The target is a DUF2147 domain-containing protein from Eubacterium sp.

Target sequence: MKKLLMGVLVMACVIFMGSKDASAWTTHDTLEIEAGESLTTRTRIGTNYKISVECTGGNIFGGAYAKTTDRQLKGTFLKNGQKDVIWFDEYTFQGNAKADPDDGAYAKACGQSWIRKYRDVGELNFYSR

Starting nanobody, numbered sequentially along the chain: QVQLVESGGGLVQAGGSLRLSCGASGTSISFSTMGWYRQASGKQRELVASIEVFGGTKYADSVKGRFTISRDNAKNTVYLQMNSLKPEDTAVYYCKAIVYGRGRNDSYWGQGTQVTVSS

The predicted pose of the binder on its target:
């Protein structure tokens, strides 16, 4: 009984301390990128965002967009063998906090080659919290 | 080295039309945000129109419905179709490219083309 109570208290303390200091992502969306297609994640409403983009063939563009304006917030262009991580937050929207707290972000990616002779290959991972 | 060259400017009567072109070299515009800016004498340079990588456009309120930005990635060229021109559209028009890269973006400007709209 004393061991169980100590375990519960330790868990409670970790949960309280973890909830403030832990920056766990609450959503995760993945795009598998091939040449000639643009792919889009669903919209996520959050305060902090990350996109992780990796190019494993050809050339890949990945970007982040505000839902209400469809304006590009961030973008990266990668050659084969490169990867990039882009962080942004609610202050990235129009240079300040989001004008609408229900505005959200989505990510979009495509390969550069519109000719099927070369294979653009990569992955975009979109996180929000 | 990225270079942007504007063309298609000139003198036109009010109500007329012009099509500006911006040819890019040293980069592919396919993954650039392209824009047209203008600067009238004695005024600050202002955004006229922009087009993002996936085709999203933005226009200044003063030109909406009259101007159309477009791109031809195969020709590495961006266009501004200007219809129903007014004397207040008189300005030097500049092409801008935002070129994306890993960890940073770079902006490039053309040297400009004069558009003069006579009453």
């Amino acid at each position: 009984m004393k061991k169980l109570l100590m375990g519960v208290l330790v868990m409670a303390c970790v949960i309280f301390m973890g909830s403030k200091d832990a920056s766990a992502w609450t959503t995760h969306d993945t795009l598998e990128i091939e040449a000639g297609e643009s792919l889009t994640t669903r919209t996520r409403i959050g305060t902090n965002y990350k996109i992780s983009v990796e190019c494993t063939g050809g050339n890949i563009f990945g970007g982040a967009y505000a839902k209400t304006t469809d304006r590009q917030l961030k973008g990266t262009f990668l050659k084969n063998g490169q990867k990039d991580v882009i962080w942004f937050d609610e202050y990235t929207f129009q240079g300040n906090a989001k004008a609408d707290p229900d505005d959200g972000a989505y990510a979009k990616a495509c390969g550069q080659s519109w000719i099927r002779k070369y294979r653009d290959v990569g992955e975009l991972n979109f996180y929000s919290r | 080295q990225v270079q942007l060259v504007e063309s298609g400017g000139g003198l036109v009567q009010a109500g007329g039309s012009l099509r500006l072109s911006c040819g890019a070299s040293g980069t592919s515009i396919s993954f650039s945000t392209m824009g047209w800016y203008r600067q009238a004498s004695g005024k600050q340079r202002e955004l006229v129109a922009s087009i993002e990588v996936f085709g999203g456009t933005k226009y200044a309120d003063s030109v909406k419905g009259r101007f159309t930005i477009s791109r031809d990635n195969a020709k590495n060229t961006v266009y501004l179709q200007m219809n129903s021109l007014k004397p207040e559209d008189t300005a030097v028009y500049y092409c801008k490219a935002i070129v994306y890269g890993r960890g940073r973006n770079d902006s490039y400007w053309g040297q400009g083309t004069q558009v003069t709209v006579s009453s």

All structures here are computed, as is every verdict on whether binding rises, falls or holds; nothing is measured.

Step 1. I'm tempted to drop F54Y/N105D from the panel. Would that mean missing a better binder?

Prediction: No, drop it; expected binding falls far below that of the starting design, our reference. The binder's F54, in CDR2, lies against target S38, F61, Y65, K108, A109 and C110, while N105 in CDR3 only grazes target G75. The variant cannot be placed reliably on the target. Tyrosine's hydroxyl may fit poorly among F54's many neighbours, but N105D adds a negative charge at the same time, so neither can be singled out.

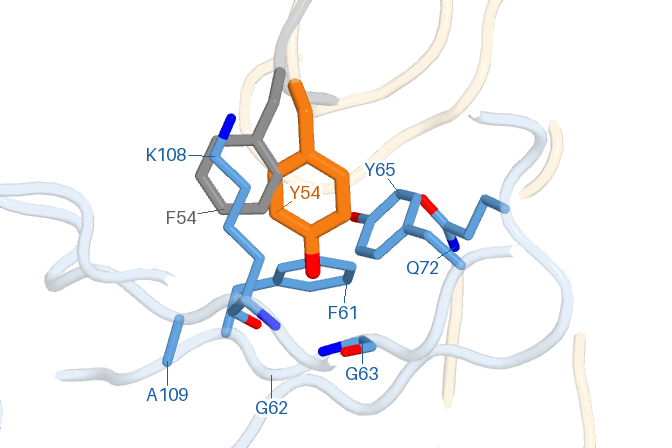
F54Y, overlaid on the reference pose near target F61, Y65, K108 and A109, with the old side chain gray, the new one orange and target residues blue. In every panel, a dashed line is a polar contact in that particular model; the text goes by what most predictions agree on, which may be fewer bonds.

Step 2. Is the nanobody a worse binder than the reference after G56S/Y100F/G103R?

Prediction: Yes, it is expected to bind far worse. In the reference, the binder's G56 in CDR2 has no lasting contact. In CDR3, Y100 rests against target F61, G75 and T76 and hydrogen-bonds to Q72, and the backbone of G103 bonds to target D84. Phenylalanine lacks tyrosine's hydroxyl, and arginine adds bulk where there was no side chain. Either could matter, but the variant has no dependable pose to inspect.

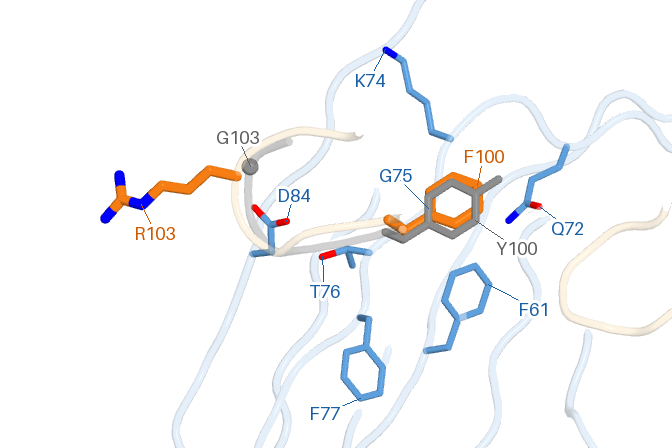
Y100F and G103R with target F61, Q72, G75, T76 and D84.

Step 3. Is S28P/F31N likely to be harmful to binding?

Prediction: Yes, likely very harmful. Both positions are in the binder's CDR1. S28 makes no consistent contact, whereas F31 nestles against target F61, F77, C110 and Q112. No convincing complex emerges for the variant. A small, polar asparagine probably covers this largely hydrophobic patch poorly, though proline could also distort the loop.

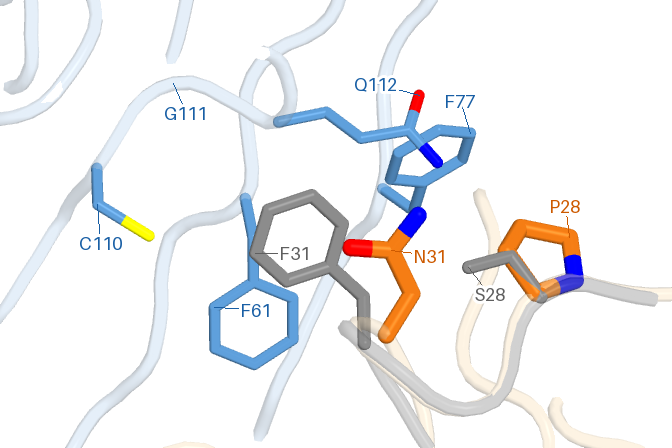
S28P/F31N, overlaid on the reference pose near target F61, F77, C110 and Q112.

Step 4. What does R102Q do to the interaction with the target?

Prediction: It tightens the modelled interaction greatly. The binder's R102, in CDR3, lies against target L78, Q82 and D84. Glutamine keeps the contacts with L78 and Q82 and adds hydrogen bonds to Q82 and the backbone of K83. Next door, the binder's G101 gains a backbone hydrogen bond to target T76. A shorter, neutral amide, able to both donate and accept hydrogen bonds, seems to suit these target strands better than arginine, even with acidic D84 nearby. R102Q is carried into the reference.

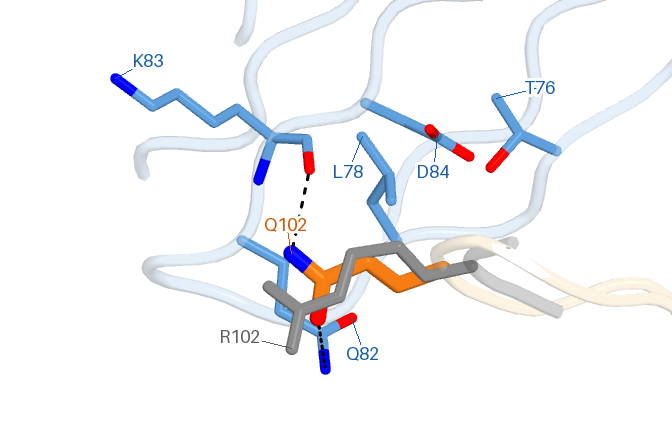
R102Q with target T76, L78, Q82, K83 and D84.

Step 5. Would leaving Y100F/G103R off the panel mean missing a better binder?

Prediction: No, leave it off; expected binding declines sharply. These CDR3 substitutions again alter the residues that hydrogen-bond to target Q72 and D84, and again the binder finds no reliable placement. The loss in step 2 therefore seems not to require G56S, and Q102 does not rescue the pair.

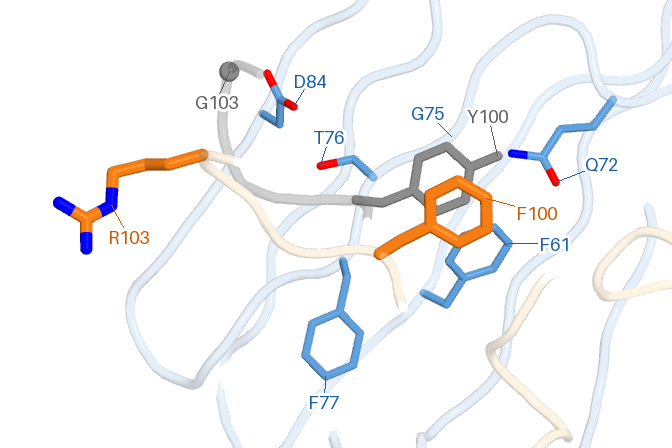
Y100F/G103R with target F61, Q72, T76, F77 and D84.

Step 6. Does G103R alone make a worse binder than the reference?

Prediction: Yes, a far worse one in the model. Arginine might look like a natural partner for target D84, yet R103 makes no lasting contact, and the backbone bond from G103 to D84 disappears. The binder's G101 loses its bond to target T76, and Q102 leaves target Q82 and touches D84 instead. New contacts from the binder's F31 to target N59 and G111 do not compensate. The long, charged side chain appears to unsettle CDR3, which could be enough to explain steps 2 and 5.

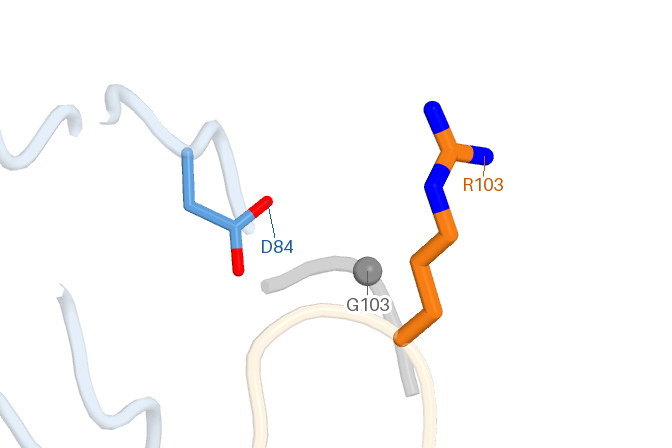
G103R with target D84.

Step 7. Is G56S/K58N/Y100F likely to hurt binding?

Prediction: Yes, it is likely to hurt badly. The CDR2 changes look benign: the binder's S56 gains a hydrogen bond to the backbone of target D70, and N58, though it makes no stable contact, removes a positive charge close to target R71. In CDR3, however, F100 keeps only target F61 and T76, losing G75 and the hydrogen bond to Q72. The binder shifts, and its G101 no longer bonds to T76. The missing hydroxyl is a plausible cause, although Y100F is not isolated here.

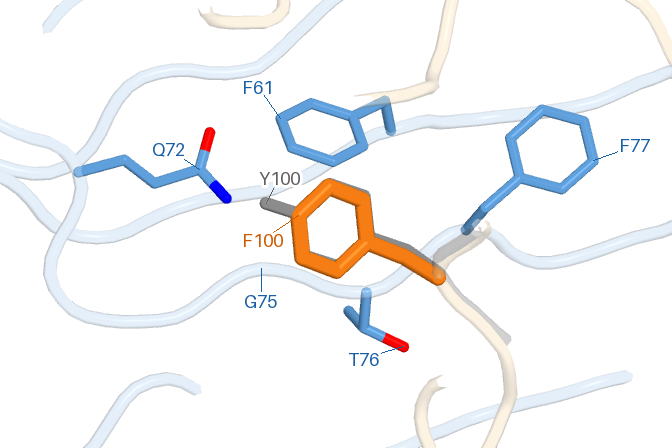
Y100F with target F61, Q72, G75 and T76.

Step 8. What does E52Y/G56S/K58N do to the interaction?

Prediction: It tightens the modelled interaction. All three positions are in CDR2, facing the target loop from D70 to Q72. The binder's Y52 lies against R71 and Q72 as glutamate did, but gives up the hydrogen bond to the Q72 backbone. S56 touches D70 and bonds to its backbone. N58 now touches and hydrogen-bonds to R71, where lysine placed like charges close together.

Added polar contacts and less repulsion could explain the gain, but the credit belongs to the set, and all three join the reference. Since G56S/K58N also appears in step 7, suspicion there falls more heavily on Y100F.

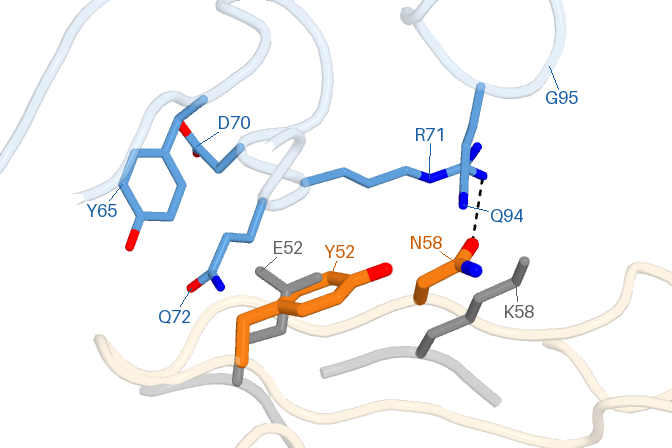
E52Y and K58N with target D70, R71 and Q72.

Step 9. I'm tempted to skip T33E/V53L/F54L. Would I be passing over a better binder?

Prediction: No, skip it; expected binding drops steeply. The binder's T33, in CDR1, only brushes target Q72. In CDR2, V53 touches target F61, and F54 fills the site bordered by F61, Y65 and K108 to C110. The variant yields no trustworthy pose. Leucine is hydrophobic but may be unable to replace a flat ring at 54; the larger residue at 53 and the new charge at 33 are also possible causes.

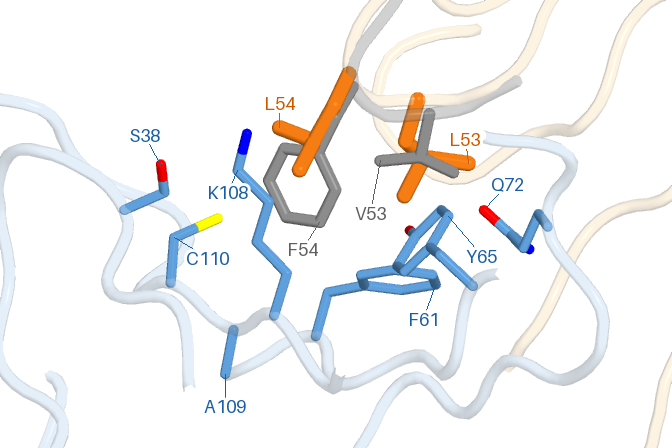
V53L and F54L, overlaid on the reference pose near target S38, F61, Y65 and K108.

Step 10. Is the nanobody a worse binder than the reference after Q102G?

Prediction: Yes, it is expected to be much worse. Glycine removes the CDR3 side chain that lies against target L78 and Q82, from the residue that hydrogen-bonds to Q82 and the K83 backbone. It may also make the loop more flexible. The binder no longer settles into a reliable position, which supports the view from step 4 that Q102 is an anchor.

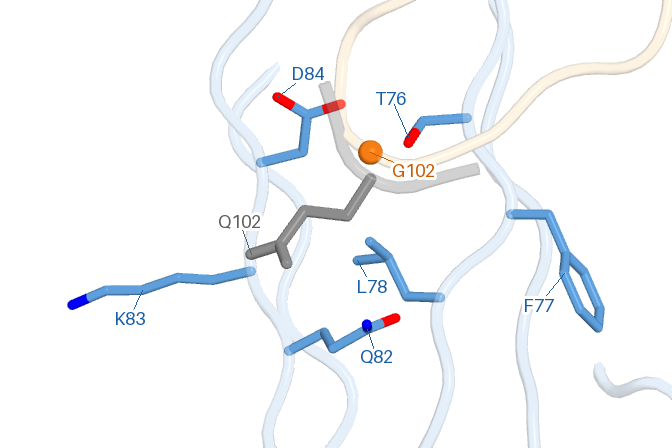
Q102G with target L78, Q82, K83 and D84.

Step 11. Is N58P/Y100R/Q102N likely to be harmful?

Prediction: Yes, likely severely harmful. Proline in the binder's CDR2 removes the amide that meets target R71. In CDR3, arginine replaces the ring resting on target F61, and asparagine shortens the reach of position 102 toward target Q82 and K83 by one carbon. With three contact sites altered and no credible complex to examine, the loss cannot be apportioned.

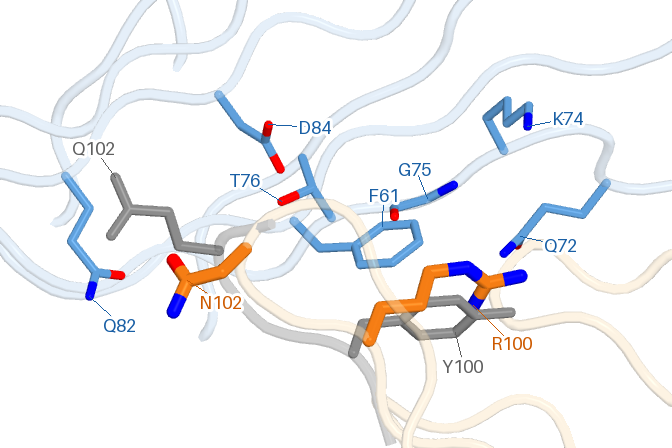
Y100R and Q102N, overlaid on the reference pose near target F61, Q72, T76 and Q82.

Step 12. What does F54P do to the interaction with the target?

Prediction: It loosens the modelled interaction drastically, leaving no dependable pose. Proline cannot span the surface that the binder's F54 covers, from target F61 and Y65 to K108, A109 and C110, and it constrains the CDR2 backbone. This single substitution points to position 54 as important, though lost contact and altered loop shape cannot be separated.

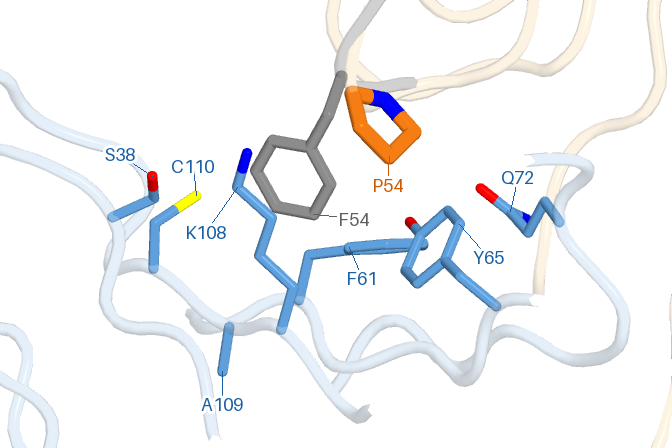
F54P, overlaid on the reference pose near target F61, Y65, K108, A109 and C110.

Step 13. Would dropping V53W from the panel mean missing a better binder?

Prediction: No, drop it; expected binding is far weaker. The binder's V53 makes a compact hydrophobic contact with target F61, which the binder's F31, F54 and Y100 also touch. With tryptophan, the complex cannot be modelled with confidence. There is probably too little room for so large a ring at this crowded spot.

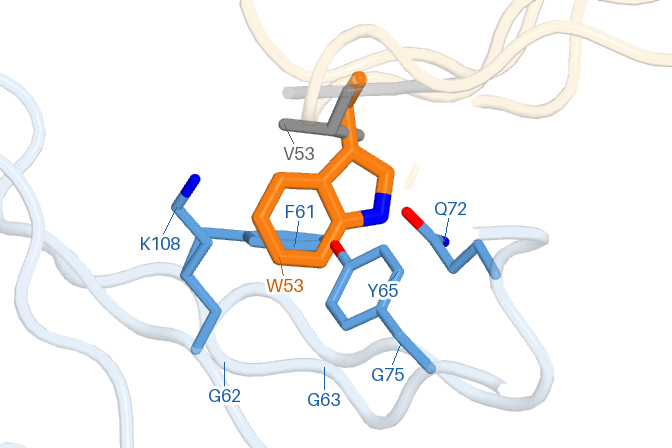
V53W, overlaid on the reference pose near target F61, Y65, Q72 and G75.

Step 14. Does T33I/G101S bind worse than the reference?

Prediction: Yes, far worse in the model. The binder's T33 only skims target Q72, and the binder's G101 lies in light contact with target T76, F77 and D84. Even so, the variant has no reliable placement. These sparse contacts do not explain the loss, and either substitution could be responsible.

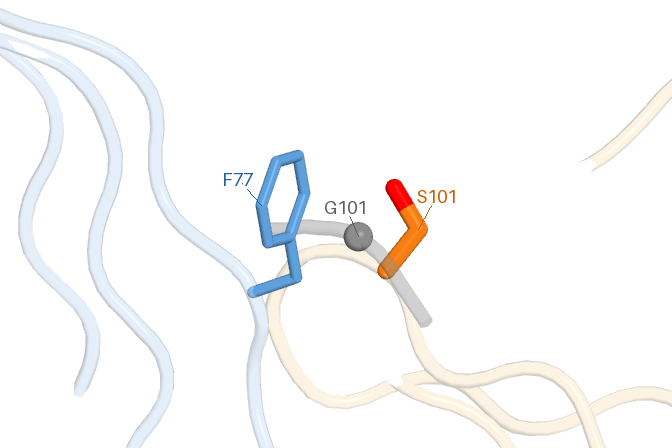
G101S with target F77.

Step 15. Is G101A/G103H likely to be harmful to binding?

Prediction: No, likely beneficial. The binder's A101 brushes target T76, F77 and D84 much as glycine did. H103 keeps the backbone hydrogen bond to D84 and also rests against that residue. Between them, the binder's Q102 gains a backbone-to-backbone hydrogen bond with target F77.

Replacing two glycines may steady CDR3 in its bound shape, though neither substitution is tested alone. Position 103 can evidently carry a side chain: histidine, shorter than arginine and mostly neutral, preserves the bond that arginine loses. Both substitutions enter the reference.

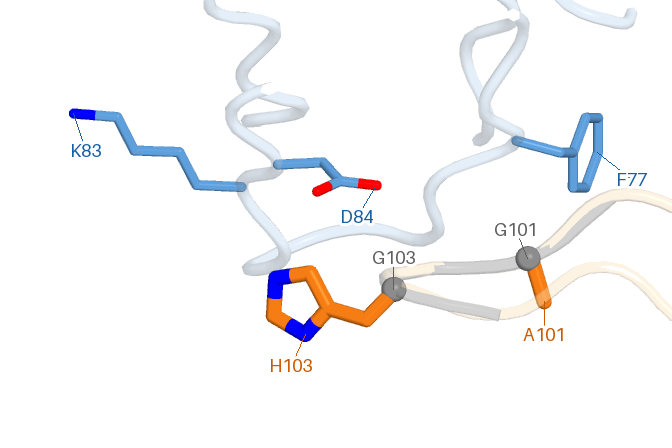
G101A/G103H with target F77, K83 and D84.

Step 16. What does F54I/N58T/Y100V do to the interaction?

Prediction: It loosens the modelled interaction greatly, and no convincing pose remains. The binder's F54 and Y100, both in contact with target F61, give way to smaller branched side chains, and valine has no hydroxyl to offer target Q72. Threonine also replaces the N58 that touches target R71. Losing both rings is the likeliest explanation, but the three effects are not separated.

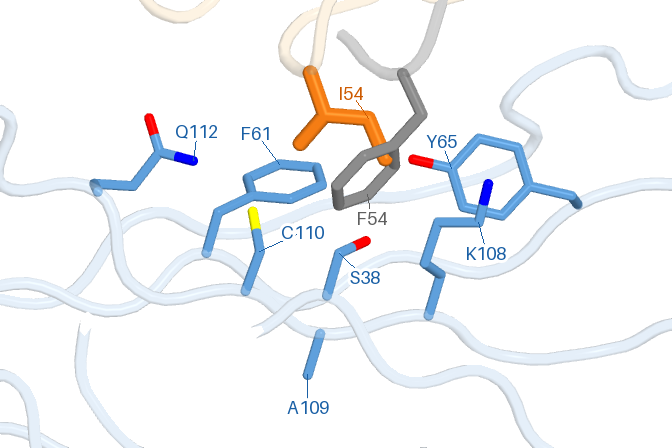
F54I with target S38, F61, Y65, K108 and C110.

The best design overall is the one from step 15. It carries E52Y/G56S/K58N/G101A/R102Q/G103H, has a confidently modelled interface, and is predicted to bind far better than the starting nanobody.

Final sequence: QVQLVESGGGLVQAGGSLRLSCGASGTSISFSTMGWYRQASGKQRELVASIYVFGSTNYADSVKGRFTISRDNAKNTVYLQMNSLKPEDTAVYYCKAIVYAQHRNDSYWGQGTQVTVSS

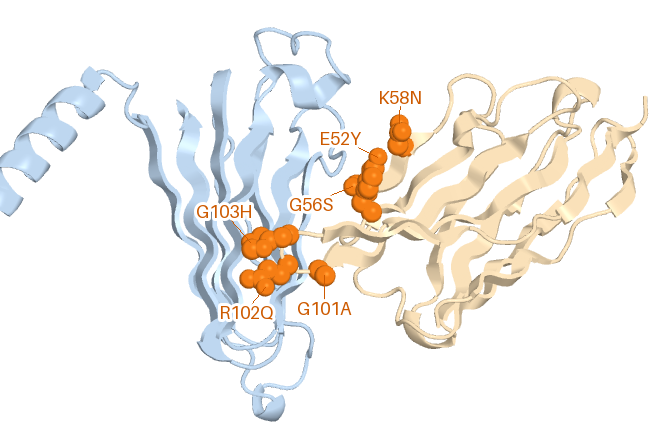
The whole final complex, with the target pale blue, the binder pale orange and side chains that differ from the start as orange spheres.

For this target, the predictions favor a hydrophobic cluster around its F61: phenylalanines at binder positions 31 and 54, a compact valine at 53, and a tyrosine at 100 that also hydrogen-bonds to target Q72. Along the target strands bearing F77 and Q82 to D84, they favor a hydrogen-bonding glutamine at binder position 102, flanked by the pair A101 and H103. Facing the target loop from D70 to Q72, they favor the binder's uncharged Y52, S56 and N58 as a set.

The clearest things to avoid in the binder, each tested singly, are tryptophan at 53, proline at 54, glycine or arginine at 102, and arginine at 103. Other replacements of F31, F54, Y100 or T33 fare poorly only in combinations, so the evidence against them is less direct, but the predictions favor leaving those residues in place.